# Designing a nanobody against cytochrome b pre-mRNA-processing protein 3

This site on cytochrome b pre-mRNA-processing protein 3 from Limimonas halophila poses a mixed chemical problem. Its helices display aromatic and aliphatic side chains among acids, amides and a lysine, beside an N-terminal loop. A binder has to cover the nonpolar surface without stripping water from polar groups and leaving them unpaired.

Target sequence: MLGRMFRRKQPEADMARALYDRVVEQARAPVFYRDLGVPDTLDGRFDAIVLHATLVIRRLQRAANPLAERGQALFDTLVDDMDRSLREMGAGDLGVAPRVKRMAQGFYGRFDAYGRALDGEGDLCDALARNLYGTVATPDPRALELMAAYVRREAERLDSMPDDAFQGTAQVFGDPPAVGAEVGGAVD

Starting nanobody: QVQLVETGGGLVQAGGSLRLSCAASGNIPLIYSAGWYRQAPGKQRELVAAIGLFGATKYADSVQGRFTISRDNAKNAVYLQMNSLTPEDTAVYFCNARDRVTSSGRGGYDYWGQGTQVTVSS

Predicted complex (target, then binder):
Amino acid sequence: MLGRMFRRKQPEADMARALYDRVVEQARAPVFYRDLGVPDTLDGRFDAIVLHATLVIRRLQRAANPLAERGQALFDTLVDDMDRSLREMGAGDLGVAPRVKRMAQGFYGRFDAYGRALDGEGDLCDALARNLYGTVATPDPRALELMAAYVRREAERLDSMPDDAFQGTAQVFGDPPAVGAEVGGAVD
Amino acid sequence: QVQLVETGGGLVQAGGSLRLSCAASGNIPLIYSAGWYRQAPGKQRELVAAIGLFGATKYADSVQGRFTISRDNAKNAVYLQMNSLTPEDTAVYFCNARDRVTSSGRGGYDYWGQGTQVTVSS
């Protein structure tokens, strides 16, 4: 009974999938891995998706219903995608379920950490070091600062968008970070 | 073994307030969704309020505006603030939680508390 109250209709599931595809699309931008030191591993790619999904879900929480409920549908889509990806890599059913469960638990921890940092109740660079660069022994301080600036920019951008910007298939994020161009814009 | 434990029930005069709490014992990994149900003598159990992982809520018409469901995911706890109580709110209140939705869209495990009595005197 309770689960059926939050189960989405087919058109809502399609819109959550479209938004999730935009999240993944942004998180796959090469600059994060090539220039900003996000590990190009399953864990690093997942953490980048979680970061971007967090920004969207945080924005959706403040929207009027029914859009406010899409954050939960986006999370469901993320979980389904991870389950599918692990199975396609040959993981058995017994290996997939525990791993997906741990990833879902880790999602909320990351969501909370990033949200508090964006609200001024924590250091965003520390949150990124722990939750995006968690497998990197000594994250580059410059990469952390550039990522933090990008994350704040996108949080502000999403906050400024009207609710109807989230009801289509268009990208909701701005351009990925511009490394080099922002630092040495005059030297191009 | 995960068990839900309700607290905060009791006797209150009409117009009064109570706050129900529901906490998971043990290591429940993630409360995907949670809710409060109630059952008065001779009545069917009814949903009172539900809350999703990211804060979306739903309420029974009879409690809209008087009751507020909330959650604290750090404490793995769910709350029901009940204001402007009337004798019609007298019931046993049950906490329910679901730990996840599976990739097939089917429900995960449902957990139930033992219930806590709320009695509203006129």
């Amino acid at each position: 009974m309770l689960g059926r109250m939050f189960r989405r209709k087919q058109p809502e599931a399609d819109m959550a999938r479209a938004l999730y595809d935009r999240v993944v699309e942004q998180a796959r931008a090469p600059v994060f891995y090539r220039d900003l030191g996000v590990p190009d591993t399953l864990d690093g790619r997942f953490d980048a998706i979680v970061l971007h999904a967090t920004l969207v879900i945080r924005r959706l929480q403040r929207a009027a219903n029914p859009l406010a409920e899409r954050g939960q549908a986006l999370f469901d889509t993320l979980v389904d995608d991870m389950d599918r990806s692990l199975r396609e890599m040959g993981a058995g059913d017994l290996g997939v379920a525990p791993r997906v469960k741990r990833m879902a638990q880790g999602f909320y921890g990351r969501f909370d950490a990033y949200g508090r940092a964006l609200d001024g109740e924590g250091d965003l660079c520390d949150a990124l070091a722990r939750n995006l660069y968690g497998t990197v022994a000594t994250p580059d301080p410059r990469a952390l600062e550039l990522m933090a600036a990008y994350v704040r920019r996108e949080a502000e951008r999403l906050d400024s968008m009207p609710d109807d910007a989230f009801q289509g298939t268009a990208q909701v994020f701005g351009d990925p970070p511009a490394v080099g161009a922002e630092v040495g814009g005059a030297v191009d | 073994q995960v068990q839900l434990v309700e607290t905060g029930g009791g006797l209150v005069q009409a117009g009064g307030s109570l706050r129900l709490s529901c906490a998971a014992s043990g290591n429940i990994p993630l409360i995907y969704s949670a809710g409060w149900y109630r059952q008065a003598p001779g009545k069917q159990r009814e949903l009172v309020a539900a809350i999703g992982l990211f804060g979306a809520t739903k309420y029974a018409d009879s409690v809209q505006g008087r009751f507020t469901i909330s959650r604290d995911n750090a404490k793995n706890a769910v709350y029901l603030q009940m204001n402007s109580l009337t004798p019609e709110d007298t019931a046993v209140y049950f906490c329910n939680a679901r730990d996840r939705v599976t990739s097939s869209g089917r429900g995960g495990y449902d957990y139930w508390g033992q219930g806590t009595q709320v009695t509203v005197s006129s």

All structures and binding effects here are computed predictions rather than measurements. Residues are numbered sequentially along each chain, with no antibody numbering scheme.

In the starting model, the binder's CDR1 and CDR2 lie against the helices around target F75 and Y108, while CDR3 reaches target L2, D80 and D83. Each variant is made from, and compared with, the best design so far.

## 1. D99->Y

D99->Y, in CDR3, is predicted to diminish binding. The aspartate only grazes target K101, the tyrosine finds no stable partner, and binder L30 loses its packing against target A104. A negative charge near that lysine may be useful even without close contact. D99 stays.

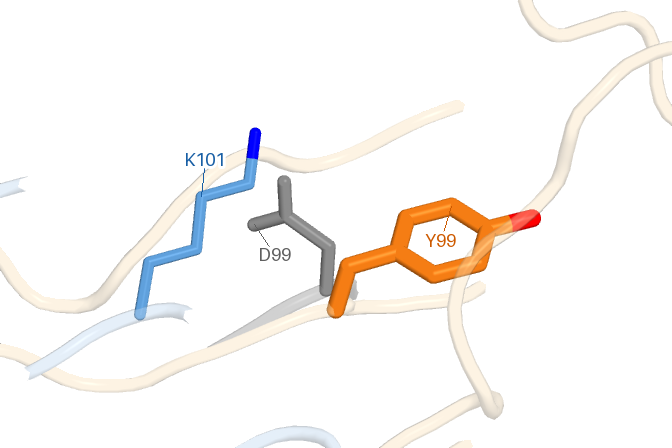
D99->Y beside target K101, with the old side chain in gray, the new one in orange and the target in blue. Each close-up shows one of several predicted models, with close polar atoms joined by dashes; the text counts only contacts that most of the models share.

## 2. Y32->R

Predicted affinity falls with Y32->R in CDR1. The tyrosine rests against target Q72, F75 and D76, forming hydrogen bonds with Q72 and D76. The arginine variant cannot be placed reliably, so its contacts are unknown and there is no evidence of a salt bridge to D76. The change is dropped.

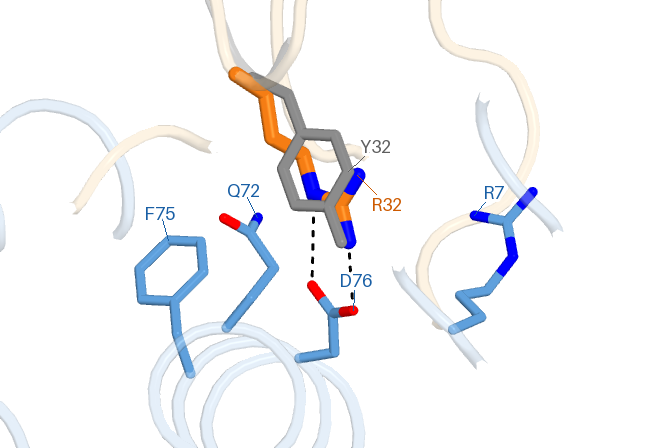
Y32->R with target R7, Q72, F75 and D76.

## 3. F54->L

The CDR2 change F54->L is predicted to be deleterious. The phenylalanine sits among target I57, Q61, Q72, F75, F107, Y108 and F111, with a backbone hydrogen bond to Q61. Leucine may be too small for this aromatic pocket, although the modelled complex is too uncertain to show that. F54 is retained.

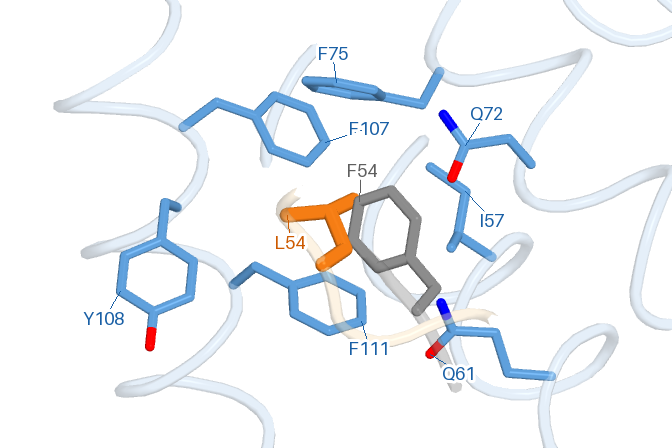
F54->L among target I57, Q61, Q72, F75, F107, Y108 and F111.

## 4. R98->Y

R98->Y, in CDR3, is predicted to boost binding. Where arginine only brushes target G3, tyrosine packs against L2 and G3 of the N-terminal loop. Binder R100 also gains a salt bridge with target D76, while binder S103 loses its packing against target D80. Either the new packing or the charge pair could account for the gain. Y98 is carried forward.

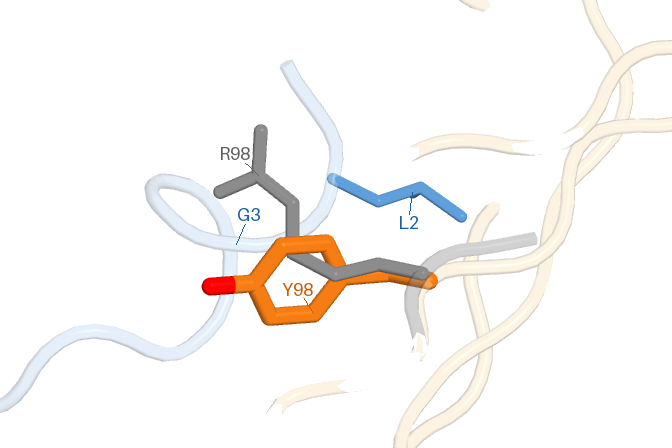
R98->Y beside target L2 and G3.

## 5. L53->I

In CDR2, L53->I is predicted to be neutral. Both isomers make a backbone hydrogen bond to target Q72 and lie against target Y108. Isoleucine exchanges packing against target F75 for packing against Q72, apparently an even trade. The best design so far keeps L53.

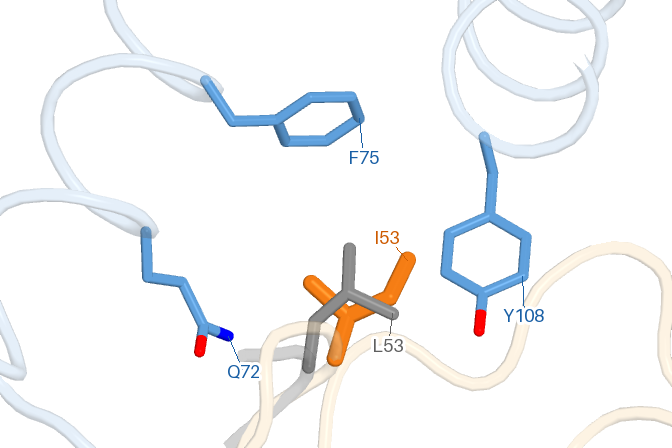
L53->I with target Q72, F75 and Y108.

## 6. Y98->N

Predicted affinity rises with Y98->N in CDR3. The small, polar asparagine only skims target L2 and G3, where tyrosine packs. Elsewhere, binder L30 gains contact with target Q105, binder Y32 meets target R7, and binder R100 makes a backbone hydrogen bond to R7. In exchange, Y32 loses a backbone hydrogen bond to target Q72, and R100 loses its salt bridges to target D76 and D80.

These mixed shifts do not clearly explain the gain, but they suggest that neither the ring at position 98 nor those salt bridges are essential. N98 is carried forward.

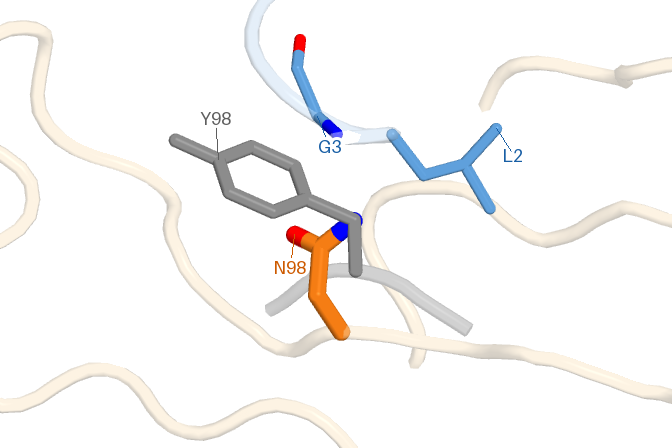
Y98->N beside target L2 and G3.

## 7. G52->W

G52->W, in CDR2, is predicted to boost binding greatly. Glycine hardly reaches target F6 and Q72. Tryptophan packs against target M5 and Q72 and hydrogen-bonds to the backbone of target G3. Binder L47 and A50 gain contact with target L2, and binder A56 with M5, although binder Y32 lets go of target R7 and Q72.

The indole offers both a broad surface and an NH donor, which plausibly lets it hold the target's loop next to the helical surface. W52 joins N98 in the best design so far.

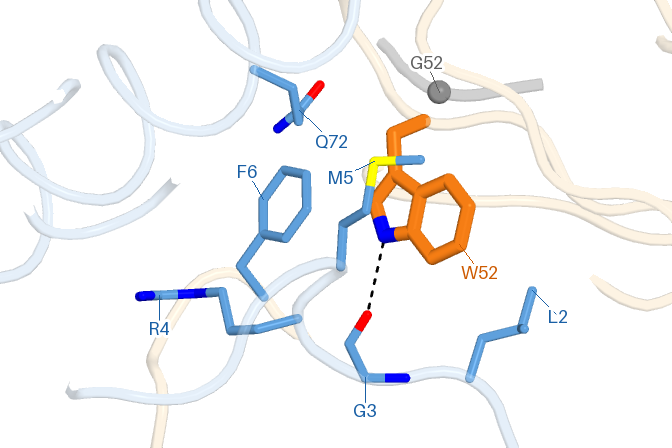
G52->W with target residues L2 through F6 and Q72.

## 8. W52->K

With W52->K, the nanobody is less likely to bind, by the model. Lysine still touches target Q72 and adds a salt bridge with target D76, but lacks tryptophan's contacts with target G3 and M5. Binder A56 also leaves M5, and binder V101 loses a backbone hydrogen bond to target R4. The charge pair seems unable to repay a looser hold on the loop. W52 stays.

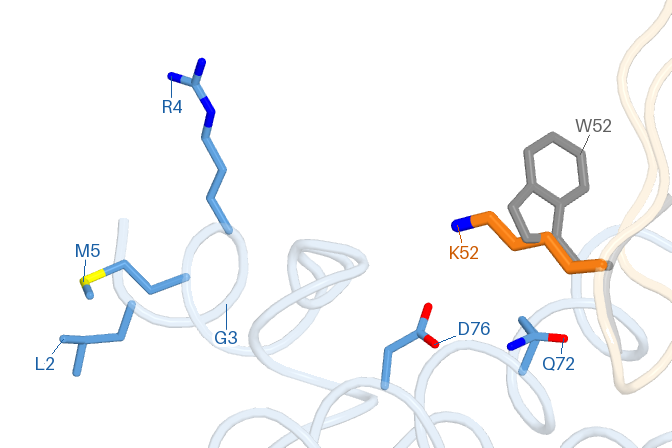
W52->K with target residues L2 through M5, Q72 and D76.

## 9. L53->F

Predicted affinity falls sharply with L53->F in CDR2. Phenylalanine keeps the backbone hydrogen bond to target Q72 and the contact with Y108, but loses target F75. Binder W52 and A56 both come off target M5, and binder P29 off target Q105, while binder S103 gains a hydrogen bond to target D80.

Isoleucine also gives up F75 and is tolerated, so the likelier cause is that the larger ring displaces neighboring contacts. L53 is retained.

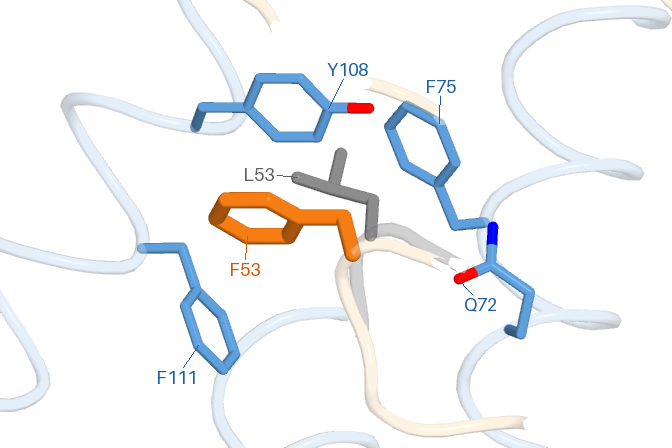
L53->F among target Q72, F75, Y108 and F111.

## 10. G55->R

G55->R, in CDR2, is predicted to be harmless but brings no gain. Glycine has no lasting contact with the target, and arginine only grazes target Q61. The position appears to lie at the rim, where a long side chain has room but little to do. The change is not kept.

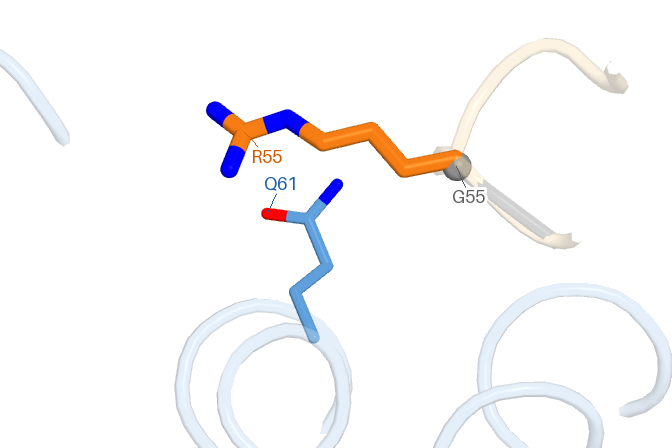
G55->R near target Q61.

## 11. N98->I

The CDR3 change N98->I is predicted to be harmful. Isoleucine packs against target L2, which asparagine scarcely reaches, but binder G107 loses its backbone hydrogen bond to target K101. As with tyrosine, closer packing here accompanies a poorer prediction than asparagine gives. Position 98 may matter more for how it shapes CDR3 than for what it touches. N98 stays.

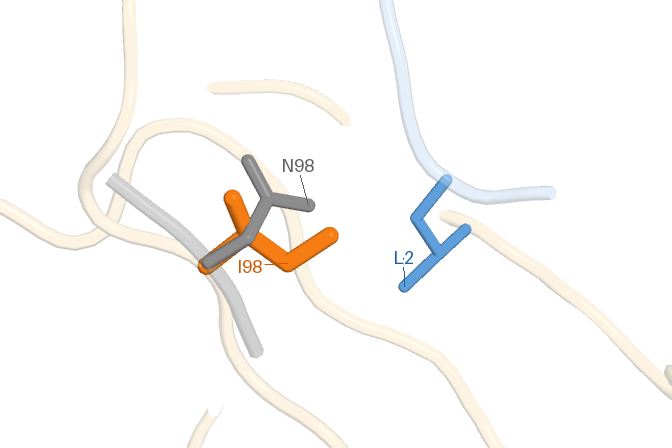
N98->I beside target L2.

## 12. P29->L

P29->L, in CDR1, is predicted to diminish binding. Both residues lie against target Q105, and the differences appear farther away. Binder W52 gains contact with target F6 but loses its hydrogen bond to target G3, while binder L47 and A56 lose target L2 and M5, respectively. Proline's rigid backbone may help set the nanobody's seating on the target. P29 is kept.

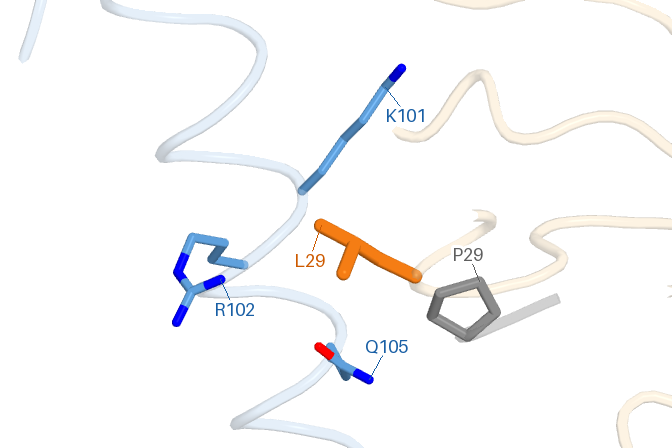
P29->L with target K101, R102 and Q105.

## 13. K58->L

Predicted affinity drops with K58->L in CDR2. Lysine lies along target M5 and hydrogen-bonds to its backbone, whereas leucine touches target F6 instead. Binder A50 also loses target L2, and binder A56 loses M5. Leucine's side chain cannot donate a hydrogen bond, which may leave the target's loop less well positioned. K58 stays.

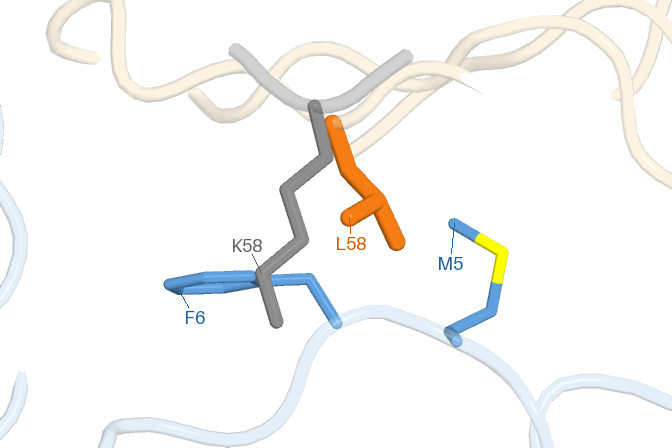
K58->L beside target M5 and F6.

## 14. W52->V

In CDR2, W52->V is predicted to be deleterious. Valine contacts target F6 and Q72, without tryptophan's packing against target M5 or hydrogen bond to G3. The surroundings rearrange: target L2 meets binder Y37 in place of L47 and A50, L47 moves to M5, binder Y32 packs against target D76, and binder P29 leaves target Q105.

Taken with glycine and lysine, valine suggests that the indole's combination of size and a well-placed donor matters. W52 is retained.

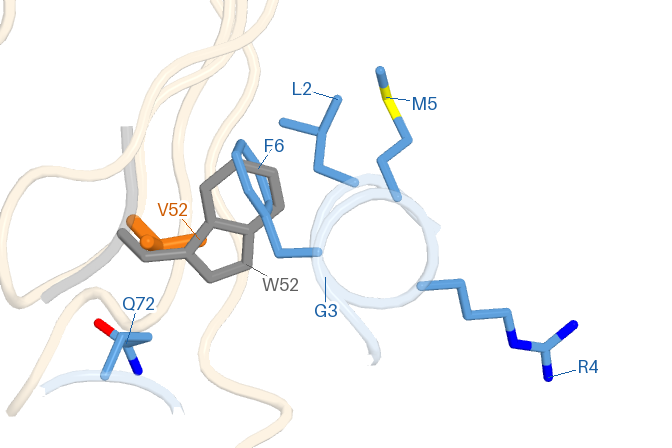
W52->V with target residues L2 through F6 and Q72.

## 15. G35->T

G35->T, in CDR1, leaves predicted affinity about level. Both residues only brush target L2, and binder A50 loses its packing against that leucine at no evident cost. A small side chain seems to fit here without adding anything. The best design so far keeps G35.

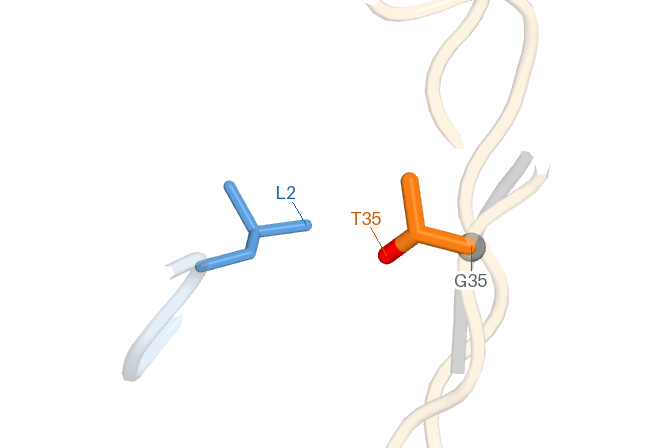
G35->T near target L2.

## 16. Y32->L

The CDR1 change Y32->L makes the nanobody less likely to bind, by the model. Tyrosine packs against target F75 and hydrogen-bonds to target D76, while leucine rests against target R4. Binder S33 and W52 gain hydrogen bonds to the backbone of target G3 and R4, respectively, and W52 meets target F6. However, binder L47, A56 and V101 lose their respective contacts with target L2, M5 and A104.

A ring tipped with a hydroxyl probably suits the adjacent aromatic and acidic residues better than either leucine or arginine. Y32 stays.

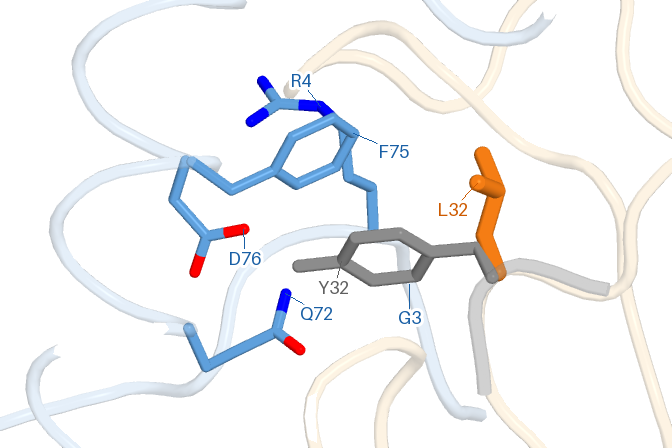
Y32->L with target G3, R4, Q72, F75 and D76.

## 17. V101->E

V101->E, in CDR3, is predicted to be very harmful. Valine sits on a nonpolar patch formed by target F75, V79 and A104 and makes a backbone hydrogen bond to target R4. Glutamate gives these up and only lies against target K101, while binder T102 loses target V100. The cost of burying a carboxylate probably drives the side chain off the patch. V101 is retained.

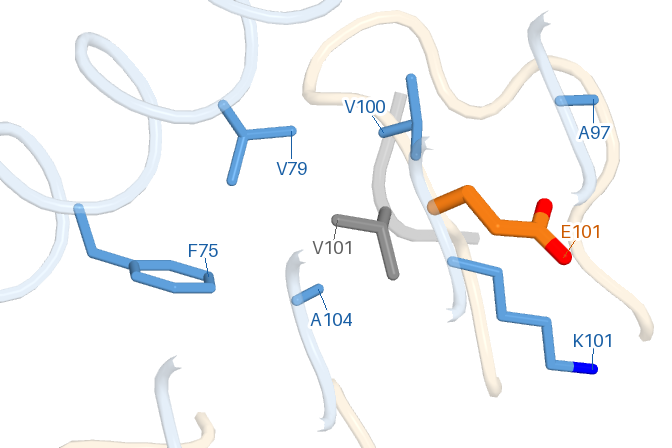
V101->E among target F75, V79, A97, V100, K101 and A104.

## 18. D110->E

The CDR3 change D110->E is predicted to be neutral. Aspartate packs against target M1, whereas the longer glutamate keeps the charge but makes only glancing contact. Close packing at this spot appears to contribute little. D110 stays.

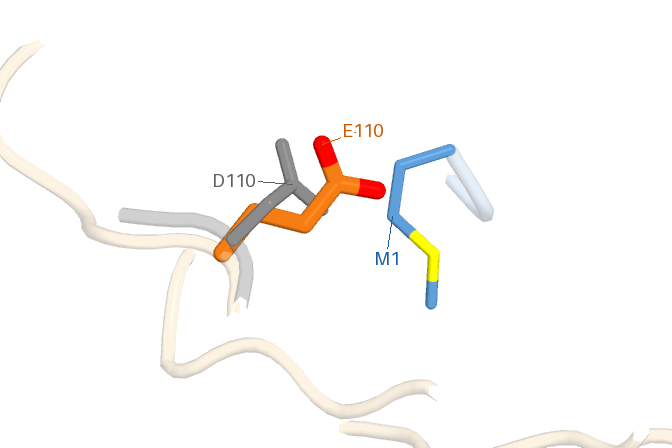
D110->E beside target M1.

## The resulting design

The best design overall is variant 7, which differs from the start by G52->W and R98->N, the latter reached by way of tyrosine. By the model, it is far more likely to bind than the starting nanobody, and its interface is predicted with confidence.

Final sequence: QVQLVETGGGLVQAGGSLRLSCAASGNIPLIYSAGWYRQAPGKQRELVAAIWLFGATKYADSVQGRFTISRDNAKNAVYLQMNSLTPEDTAVYFCNANDRVTSSGRGGYDYWGQGTQVTVSS

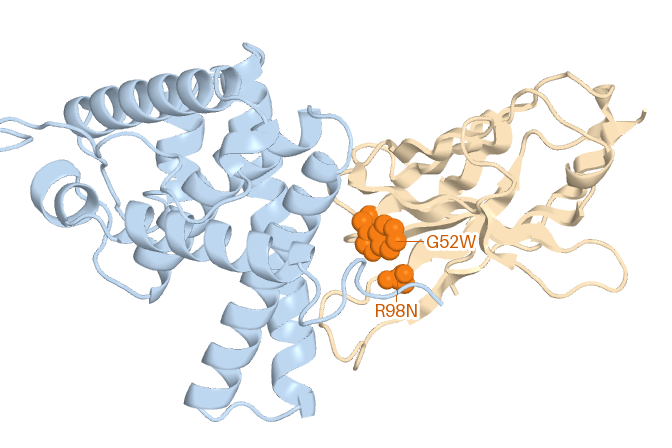
The whole final complex, with the target in pale blue, the binder in pale orange and the side chains that differ from the start as orange spheres.

## What this target wants from a binder

On the helices, the predictions favor nonpolar side chains of suitable size. Binder F54 places an aromatic ring among target I57, F75, F107, Y108 and F111. Next to it, binder position 53 takes leucine or isoleucine, and binder V101 covers target F75, V79 and A104. At the polar margins, the models favor binder Y32, which spans target F75 and D76, and the acidic binder D99, which pairs with target K101.

At the target's N-terminal loop, the predictions favor side chains that both pack and hydrogen-bond to exposed backbone. Binder W52, the source of the largest predicted gain, does this with target M5 and G3, and binder K58 does it with M5. Binder P29 and N98 are also preferred, perhaps for their effect on CDR shape.

The predictions argue against an acid at binder position 101, a bulky ring at 53, and replacing the aromatics at 32, 52 or 54 with the nonaromatic residues tried. The changes at 35, 55 and 110 make little difference. A new salt bridge or hydrophobic contact is no guarantee of higher predicted affinity, particularly when it displaces the contacts that hold the target's loop.